# Editing a minibinder against a Prevent-host-death protein

The target is a Prevent-host-death protein from Propionibacteriales, or possibly one domain of it.

Target sequence: MTNGTLSYDSVAEARANFKDLSVAASEGRPARYMREGKSVAVVDLDRLVRTVALLHPAKAEVFHEDDAVGLAIPELGLAVEGDTLDDAVVDMVEALRDYAQDWVDHLRTASNHSDNWGVVQIIEGSDDAYLTKWILGQVS

The site spans strands carrying Phe63, Ala79 and Glu81, helical stretches around Pro74 and Tyr99, and loops holding Glu65 and Asn112. An 83-residue minibinder meets it mainly through its second and third helices.

Starting binder: QELEEAFREQLEVLEDFEFRAGPDNPLVAYYARQAEASRRQIERINRRGDPNGPRIRRYLLIAMEYLLEQLKESEEEFLARQQ

Predicted starting complex, target first:
């Protein structure tokens, strides 16, 4: 490690020094390399998820009825219901995980879905407890 | 009913998109799965028989209208690429 910031000009150089990139990322230091004319960052997952979750709230809407709770994330076209809010949240977590899988597999190149990459980082990088907090607007 | 009418429109646009792009197109397949999910949700809400359920039906309508907009945009993009 020659300095606090790591920047490699090629995939080959990054590959040869991958441990250094990983260590820099884990310490929160800038770490990047060039691939096909694009700069690619290596970033600690928990830091990335926390940052994106603060910038991109779920904006979930809760609807209470006599015998059910509805929960929607309109920005993603997702709606669920349950007997309680907790039940609805469990179903919404599953719906979010299904969306993220579809995004990775198929939707990421569609122009009306490609900008959801940040939400997918939140979903894929969060356990159910953190994702529940994000749904409920309780992240900090 | 607004919800059933919105679902009918969702199916009509999806059928047109499938005809133009084919059932194996990944976006067609995605929207087909969403339409099937919408159908199940409508059937479940209808079985509940909730006389005060306009709010529950309203949340599904909001999500379905967003899905319909996304579906229309995806078809428009597909058609634009065929020139």
């Amino acid at each position: 490690m020659t300095n606090g910031t790591l920047s490699y000009d090629s995939v080959a150089e990054a590959r040869a020094n991958f441990k250094d990139l990983s260590v820099a990322a884990s310490e929160g230091r800038p770490a990047r390399y060039m691939r096909e004319g694009k700069s690619v960052a290596v970033v600690d997952l928990d830091r990335l998820v926390r940052t994106v979750a603060l910038l991109h709230p779920a904006k979930a809407e809760v609807f209470h009825e006599d015998d059910a709770v509805g929960l929607a994330i309109p920005e993603l076209g997702l709606a669920v219901e349950g007997d309680t809010l907790d039940d609805a949240v469990v179903d919404m977590v599953e719906a979010l995980r299904d969306y993220a899988q579809d995004w990775v597999d198929h939707l990421r190149t569609a122009s009306n879905h490609s900008d959801n990459w940040g939400v997918v980082q939140i979903i894929e990088g969060s356990d159910d407890a953190y994702l529940t907090k994000w749904i409920l607007g309780q992240v900090s | 009913q607004e919800l059933e009418e919105a679902f009918r429109e969702q199916l009509e646009v999806l059928e047109d998109f499938e005809f133009r792009a084919g059932p194996d197109n990944p976006l067609v397949a995605y929207y087909a799965r969403q339409a099937e999910a919408s159908r199940r949700q409508i059937e479940r809400i209808n079985r509940r028989g909730d006389p005060n359920g306009p709010r529950i039906r309203r949340y599904l309508l909001i999500a379905m209208e967003y899905l319909l907009e996304q579906l229309k945009e995806s078809e428009e993009e597909f058609l634009a690429r065929q020139q």

All structures and binding changes here are a computational model's predictions, not observations. Each candidate is compared with the parent sequence, the best design so far.

## Ala63Arg

The binder's Ala63, in helix 3, rests against the target's Gly77. Suppose arginine takes its place. What happens to binding?

It is predicted to weaken, and the model cannot place the binder with confidence. A long, charged side chain probably lacks room so near the target's backbone.

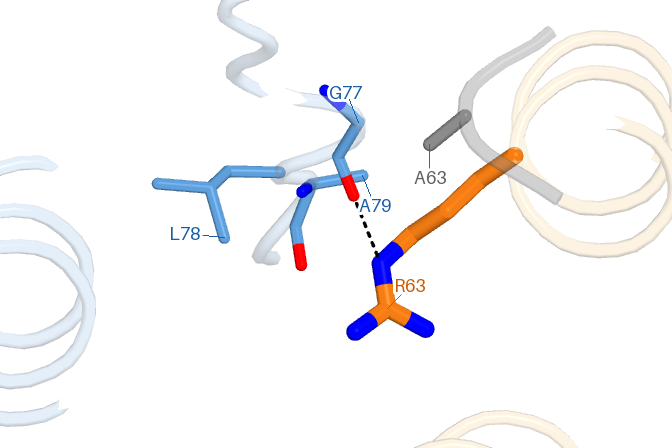
Ala63Arg beside Gly77, Leu78 and Ala79, with the old side chain gray, the new one orange and target residues blue. In every panel, a dashed line is a polar contact in that particular model; the text goes by what most predictions agree on, which may be fewer bonds.

## Arg55His

The binder's Arg55, in helix 3, only grazes the target's Phe63, His64 and Glu65. Does histidine here make a weaker binder?

No, predicted binding is about the same. His55 packs on Phe63 and Glu65 and makes a backbone hydrogen bond with Glu65, but these contacts bring no clear benefit, so the parent sequence stays.

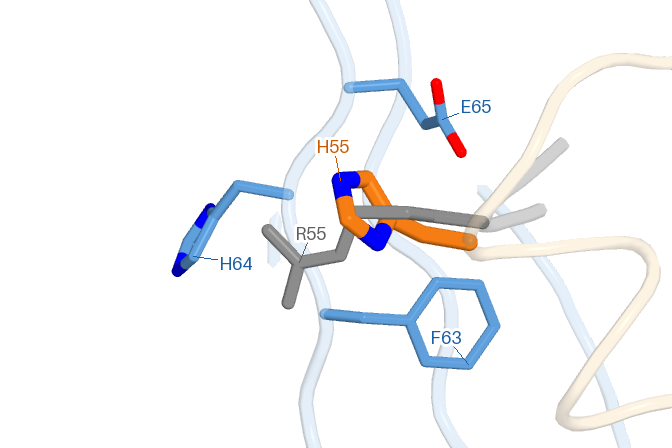
Arg55His with the target's Phe63, His64 and Glu65.

## Ala63Tyr

This candidate puts tyrosine in place of the binder's Ala63, which lies on the target's Gly77. Does the binder lose grip?

Yes, its predicted grip loosens sharply, and no reliable pose emerges. Since both a charged chain and an aromatic ring fare badly, size is the likely problem.

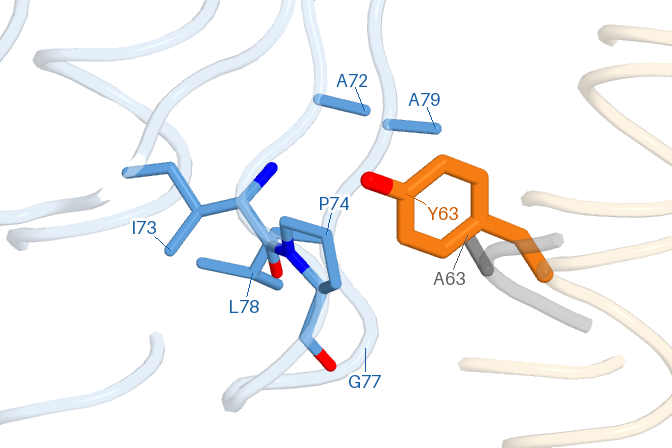
Ala63Tyr near the target's Ala72, Pro74, Gly77 and Ala79.

## Gln70Leu

The binder's Gln70, in helix 3, has a backbone hydrogen bond with the target's Asn112. What is the net effect of leucine here?

The model predicts a gain in binding, and this candidate becomes the parent sequence. Leu70 keeps the bond and also packs on Asn112. Elsewhere, the binder's Arg55 and Glu73 gain hydrogen bonds to the target's His64 backbone and Asn112, respectively, while its Tyr66 loses a bond to Glu75 and packing on Leu76. A nonpolar side chain may be easier to bury here than glutamine's amide.

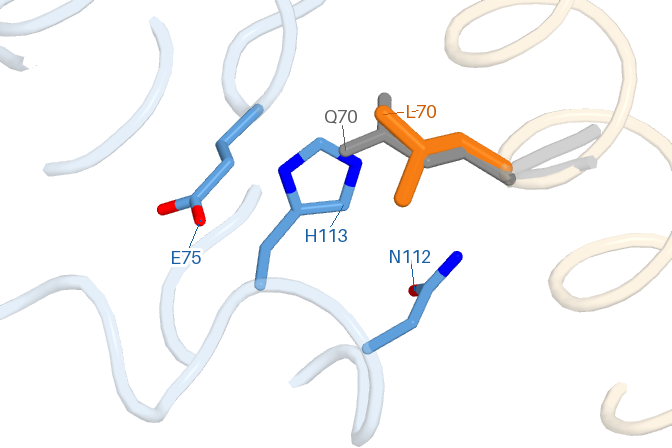
Gln70Leu with the target's Glu75, Asn112 and His113.

## Ile56Leu

The binder's Ile56, early in helix 3, packs on the target's Glu65 and shares a backbone hydrogen bond with it. What happens if it becomes leucine?

Binding likely improves, and the edit joins Gln70Leu in the parent sequence. Yet Leu56 only brushes the target's Glu65, Gly70 and Glu81, and the binder's Arg55 stops packing on Phe63. The contacts do not explain the gain, though leucine generally suits helices better than isoleucine.

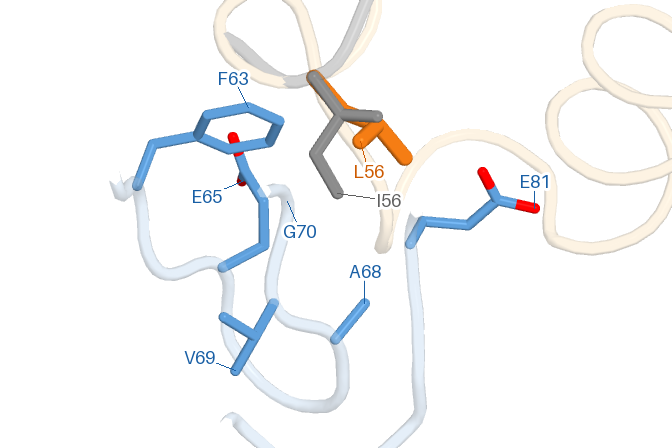
Ile56Leu among the target's Phe63, Glu65, Ala68, Gly70 and Glu81.

## Ser74Glu

The binder's Ser74, in helix 3, hydrogen-bonds to the target's Asn112. Does glutamate here weaken binding?

Yes, the prediction is weaker. Glu74 hardly reaches Ala110 or Asn112, and the binder also loses Glu73's packing on Asn112 and Glu77's bond to the Ser111 backbone. Despite new packing by its Arg58 and Tyr59, the edit is dropped. A short hydroxyl seems to fit this target loop better.

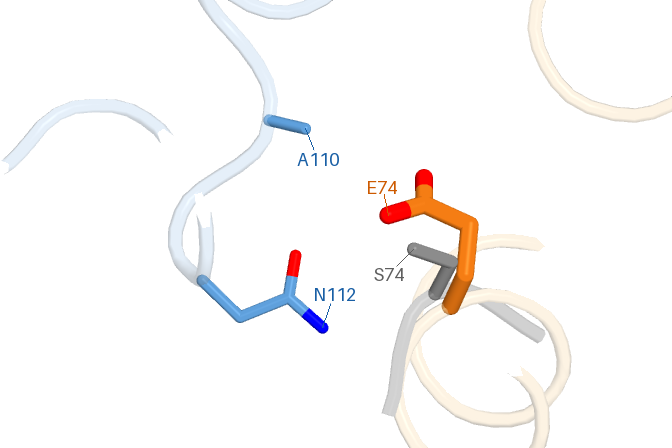
Ser74Glu beside the target's Ala110 and Asn112.

## Arg55Gly

In the current parent sequence, Arg55 engages the target's Glu65 through packing, a salt bridge and a backbone hydrogen bond. Would glycine loosen the grip?

No, the modelled grip stays about the same, and arginine is kept. The backbone bond survives, while the binder's Leu56 picks up the target's Ala68 and its Tyr59 picks up Val80 and Glu81. As with histidine, the arginine side chain appears dispensable.

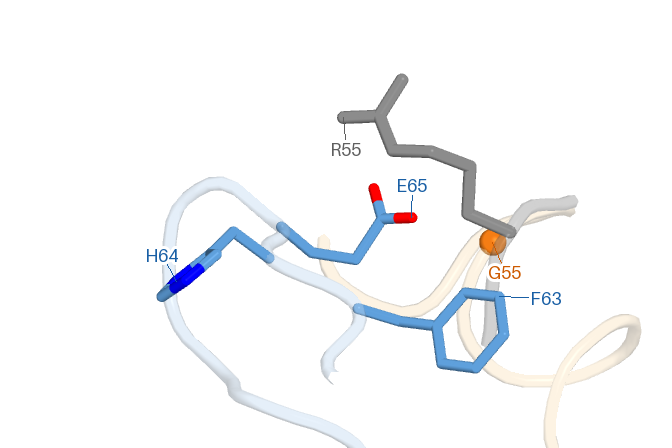
Arg55Gly with the target's Phe63, His64 and Glu65.

## Leu70Met

The binder's Leu70 has both packing and a backbone hydrogen bond with the target's Asn112. What is the net effect of methionine?

Essentially none is predicted, so leucine stays. Met70 keeps only the backbone bond, and the binder's Glu73 loses its bond to Asn112, while Tyr59 gains contacts with Val80 and Glu81. Nonpolar character may matter more here than exact packing.

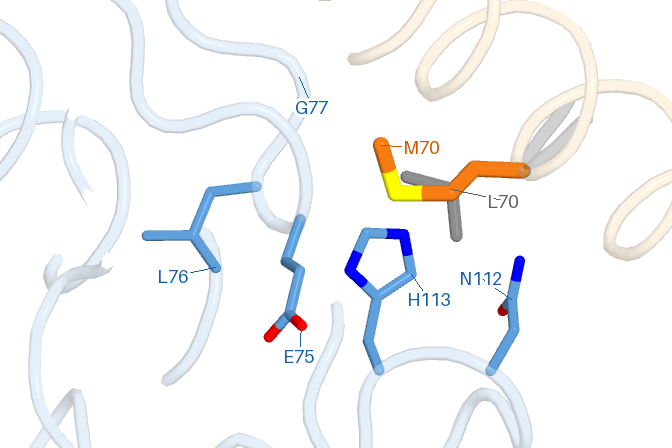
Leu70Met near the target's Glu75, Leu76, Asn112 and His113.

## Leu60Phe

The binder's Leu60, in helix 3, makes only glancing contact with the target's Ala79. Suppose it becomes phenylalanine. How does binding respond?

It is expected to weaken. Phe60 packs along Ala79, Val80 and Glu81, and the binder's Arg48 gains a bond to the Asp67 backbone, but its Arg55 stops packing on Glu65. The ring may crowd the strand, offsetting the added contact.

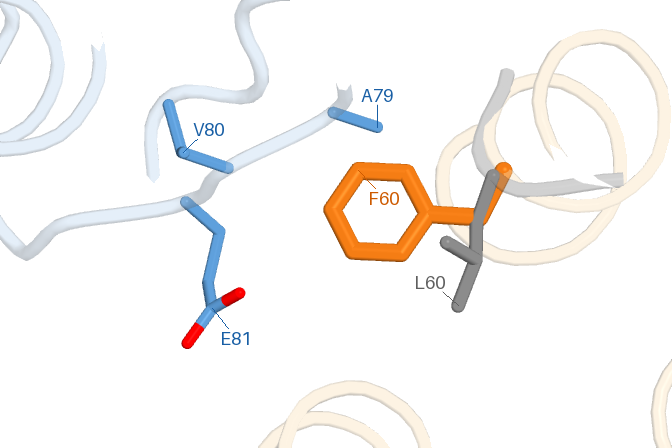
Leu60Phe against the target's Ala79, Val80 and Glu81.

## Asn52Lys

Asn52, in a binder loop, skims the target's Glu65 and Ala68. Does lysine make this a weaker binder?

No, computed binding hardly moves, and the parent sequence stands. Lys52 finds no lasting partner despite the acidic target loop, so its charge probably faces solvent.

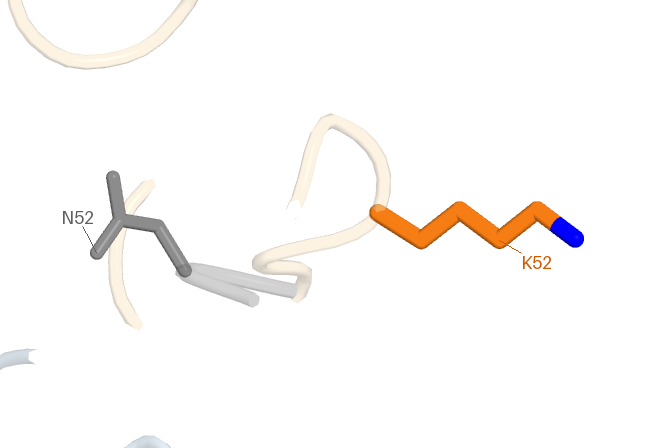
Asn52Lys, with the old binder laid onto the new pose and no target residue close enough to draw.

## Leu70Phe

Here phenylalanine replaces the binder's Leu70, with its packing and backbone bond to the target's Asn112. Does the grip slip?

No, it is predicted to hold about steady, and leucine remains. Phe70 keeps the bond and packs on Glu75 and Leu76 instead. Three differently shaped nonpolar residues now perform alike, suggesting a roomy spot.

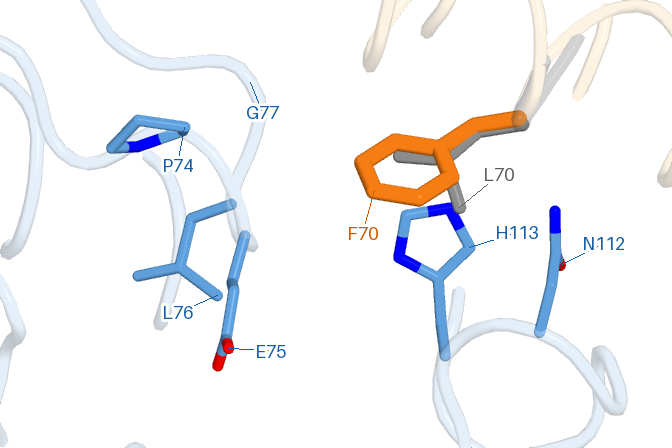
Leu70Phe near the target's Glu75, Leu76, Asn112 and His113.

## Glu73Asn

The binder's Glu73, in helix 3, packs on and hydrogen-bonds to the target's Asn112. What is the net effect of asparagine?

The model predicts a loss in binding. Asn73 scarcely meets Asn112, and new contacts from the binder's Tyr59 to Val80 and Glu81 do not compensate. Shorter reach, lost charge or poorer helix formation could each contribute.

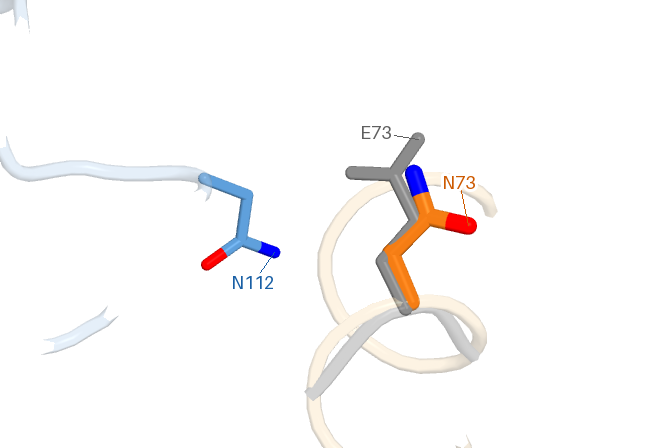
Glu73Asn beside the target's Asn112.

## Glu73Lys

Suppose the binder's Glu73, with the same two contacts to the target's Asn112, becomes lysine. What happens to binding?

It is predicted to weaken, so glutamate stays. Lys73 packs on Asn112 without a hydrogen bond, and the binder's Tyr59 again reaches Val80 and Glu81. Length alone is not enough. Both replacements remove the carboxylate, which may matter beyond its one bond, since Leu70Met loses that bond without clear cost.

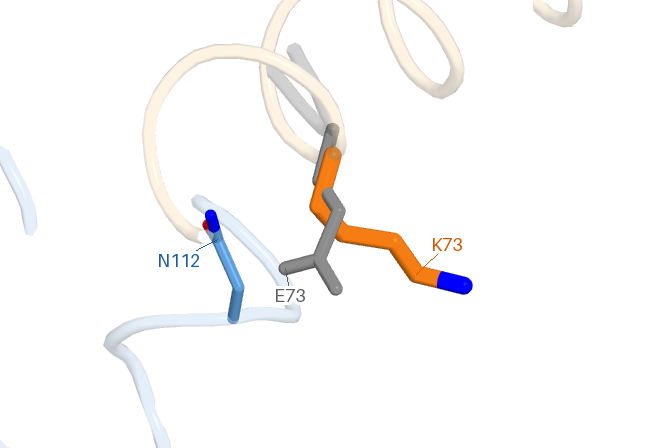
Glu73Lys beside the target's Asn112.

## Tyr31Val

The binder's Tyr31, in helix 2, hydrogen-bonds to the target's His113. Does valine here make a weaker binder?

Yes, a far weaker one in the prediction, with no dependable pose. Valine lacks both the hydroxyl and the ring's reach, and this edit cannot tell which matters more.

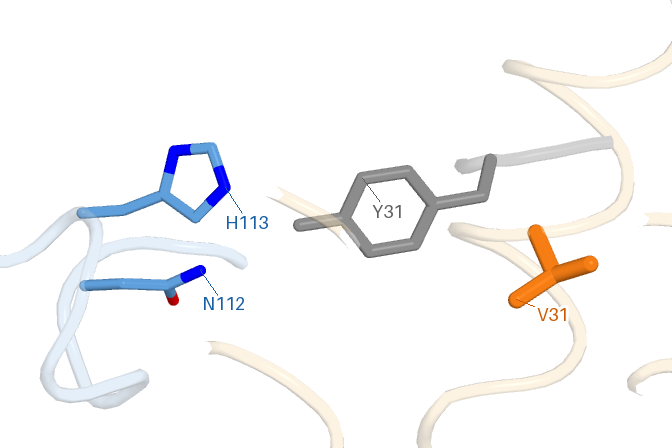
Tyr31Val laid onto the earlier design's pose, with the target's Asn112 and His113.

## Gly53Phe

Gly53, in a binder loop, lightly touches the target's Glu65. Would phenylalanine cost the binder its grip?

No, the expected grip is much the same, and glycine is kept. Phe53 merely grazes Glu65 and Asp67, which probably offer little surface for a ring.

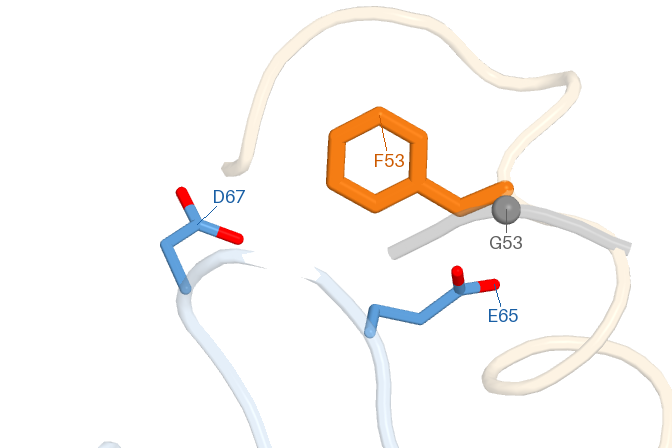
Gly53Phe near the target's Glu65 and Asp67.

## Tyr59Ala

The binder's Tyr59, in helix 3, packs on the target's Phe63. What is the net effect of alanine?

The model predicts a large gain in binding, and this candidate becomes the parent sequence. Ala59 still packs on Phe63. The binder's Gln41 gains a hydrogen bond to the target's Glu81, and its Leu56 now packs on Ala68 and Val69. Removing the ring plausibly lets the helices settle closer to the strands.

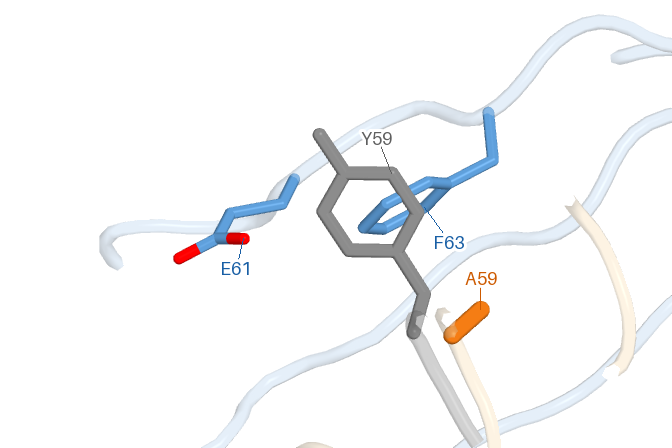
Tyr59Ala with the target's Glu61 and Phe63.

## Leu27Gln

The binder's Leu27, in helix 2, packs on the target's Ala110. What happens to binding with glutamine here?

Little change is predicted, so leucine stays. Gln27 only brushes Leu107 and Ala110, and the binder's Glu73 loses its bond to Asn112. The leucine's packing seems to contribute little.

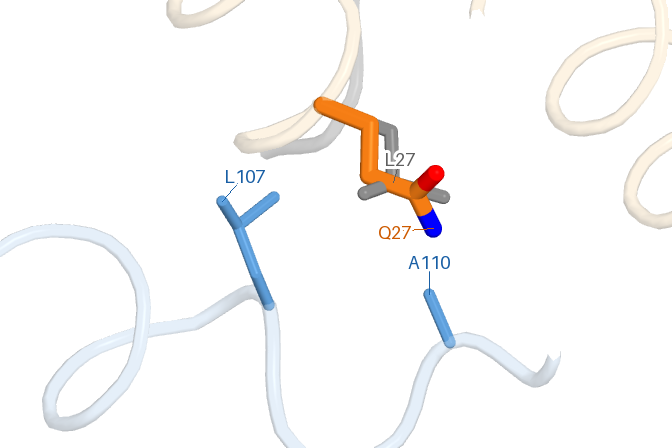
Leu27Gln near the target's Leu107 and Ala110.

## Ile56Leu + Tyr59Ala + Gln70Leu

The best design carries these three edits. It has a confidently modelled interface and is predicted to bind far better than the starting binder.

Final binder: QELEEAFREQLEVLEDFEFRAGPDNPLVAYYARQAEASRRQIERINRRGDPNGPRLRRALLIAMEYLLELLKESEEEFLARQQ

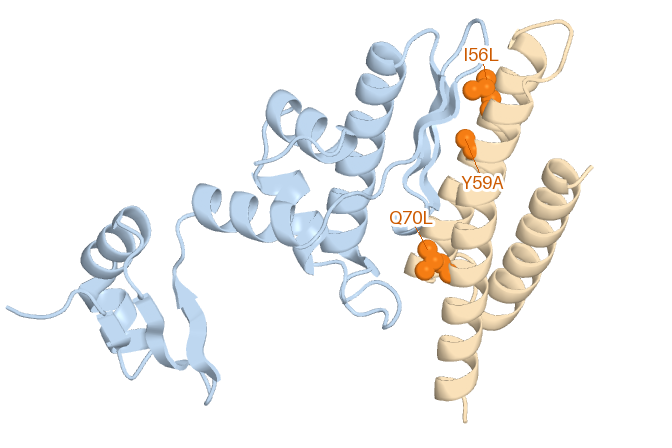
The final complex, with the target pale blue, the binder pale orange and the changed side chains as orange spheres.

## What this target wants

Along helix 3, the predictions favor alanine at binder positions 59 and 63, facing the target's Phe63 and Gly77 to Ala79. They prefer leucine at 56 and a nonpolar residue at 70, whether leucine, methionine or phenylalanine. Near the target's Asn112, they favor keeping Glu73 and Ser74, and opposite His113, Tyr31.

Other contacts are modelled but untested by edits. The binder's Tyr30 packs among the target's Tyr99, Asp102, Leu107 and His113, and its Tyr66 lies on Pro74 and Glu75. Its Gln41 and Glu77 supply hydrogen bonds, while Arg33, Arg44 and Arg48 pair with the target's Asp102, Glu81 and Asp83, respectively.

Binder positions 27, 52, 53 and 55 tolerate the changes tried. The predictions argue against bulk at 59 and 63, a ring at 60, and giving up the polar groups at 31, 73 and 74. Close fit appears to count for more than added contact.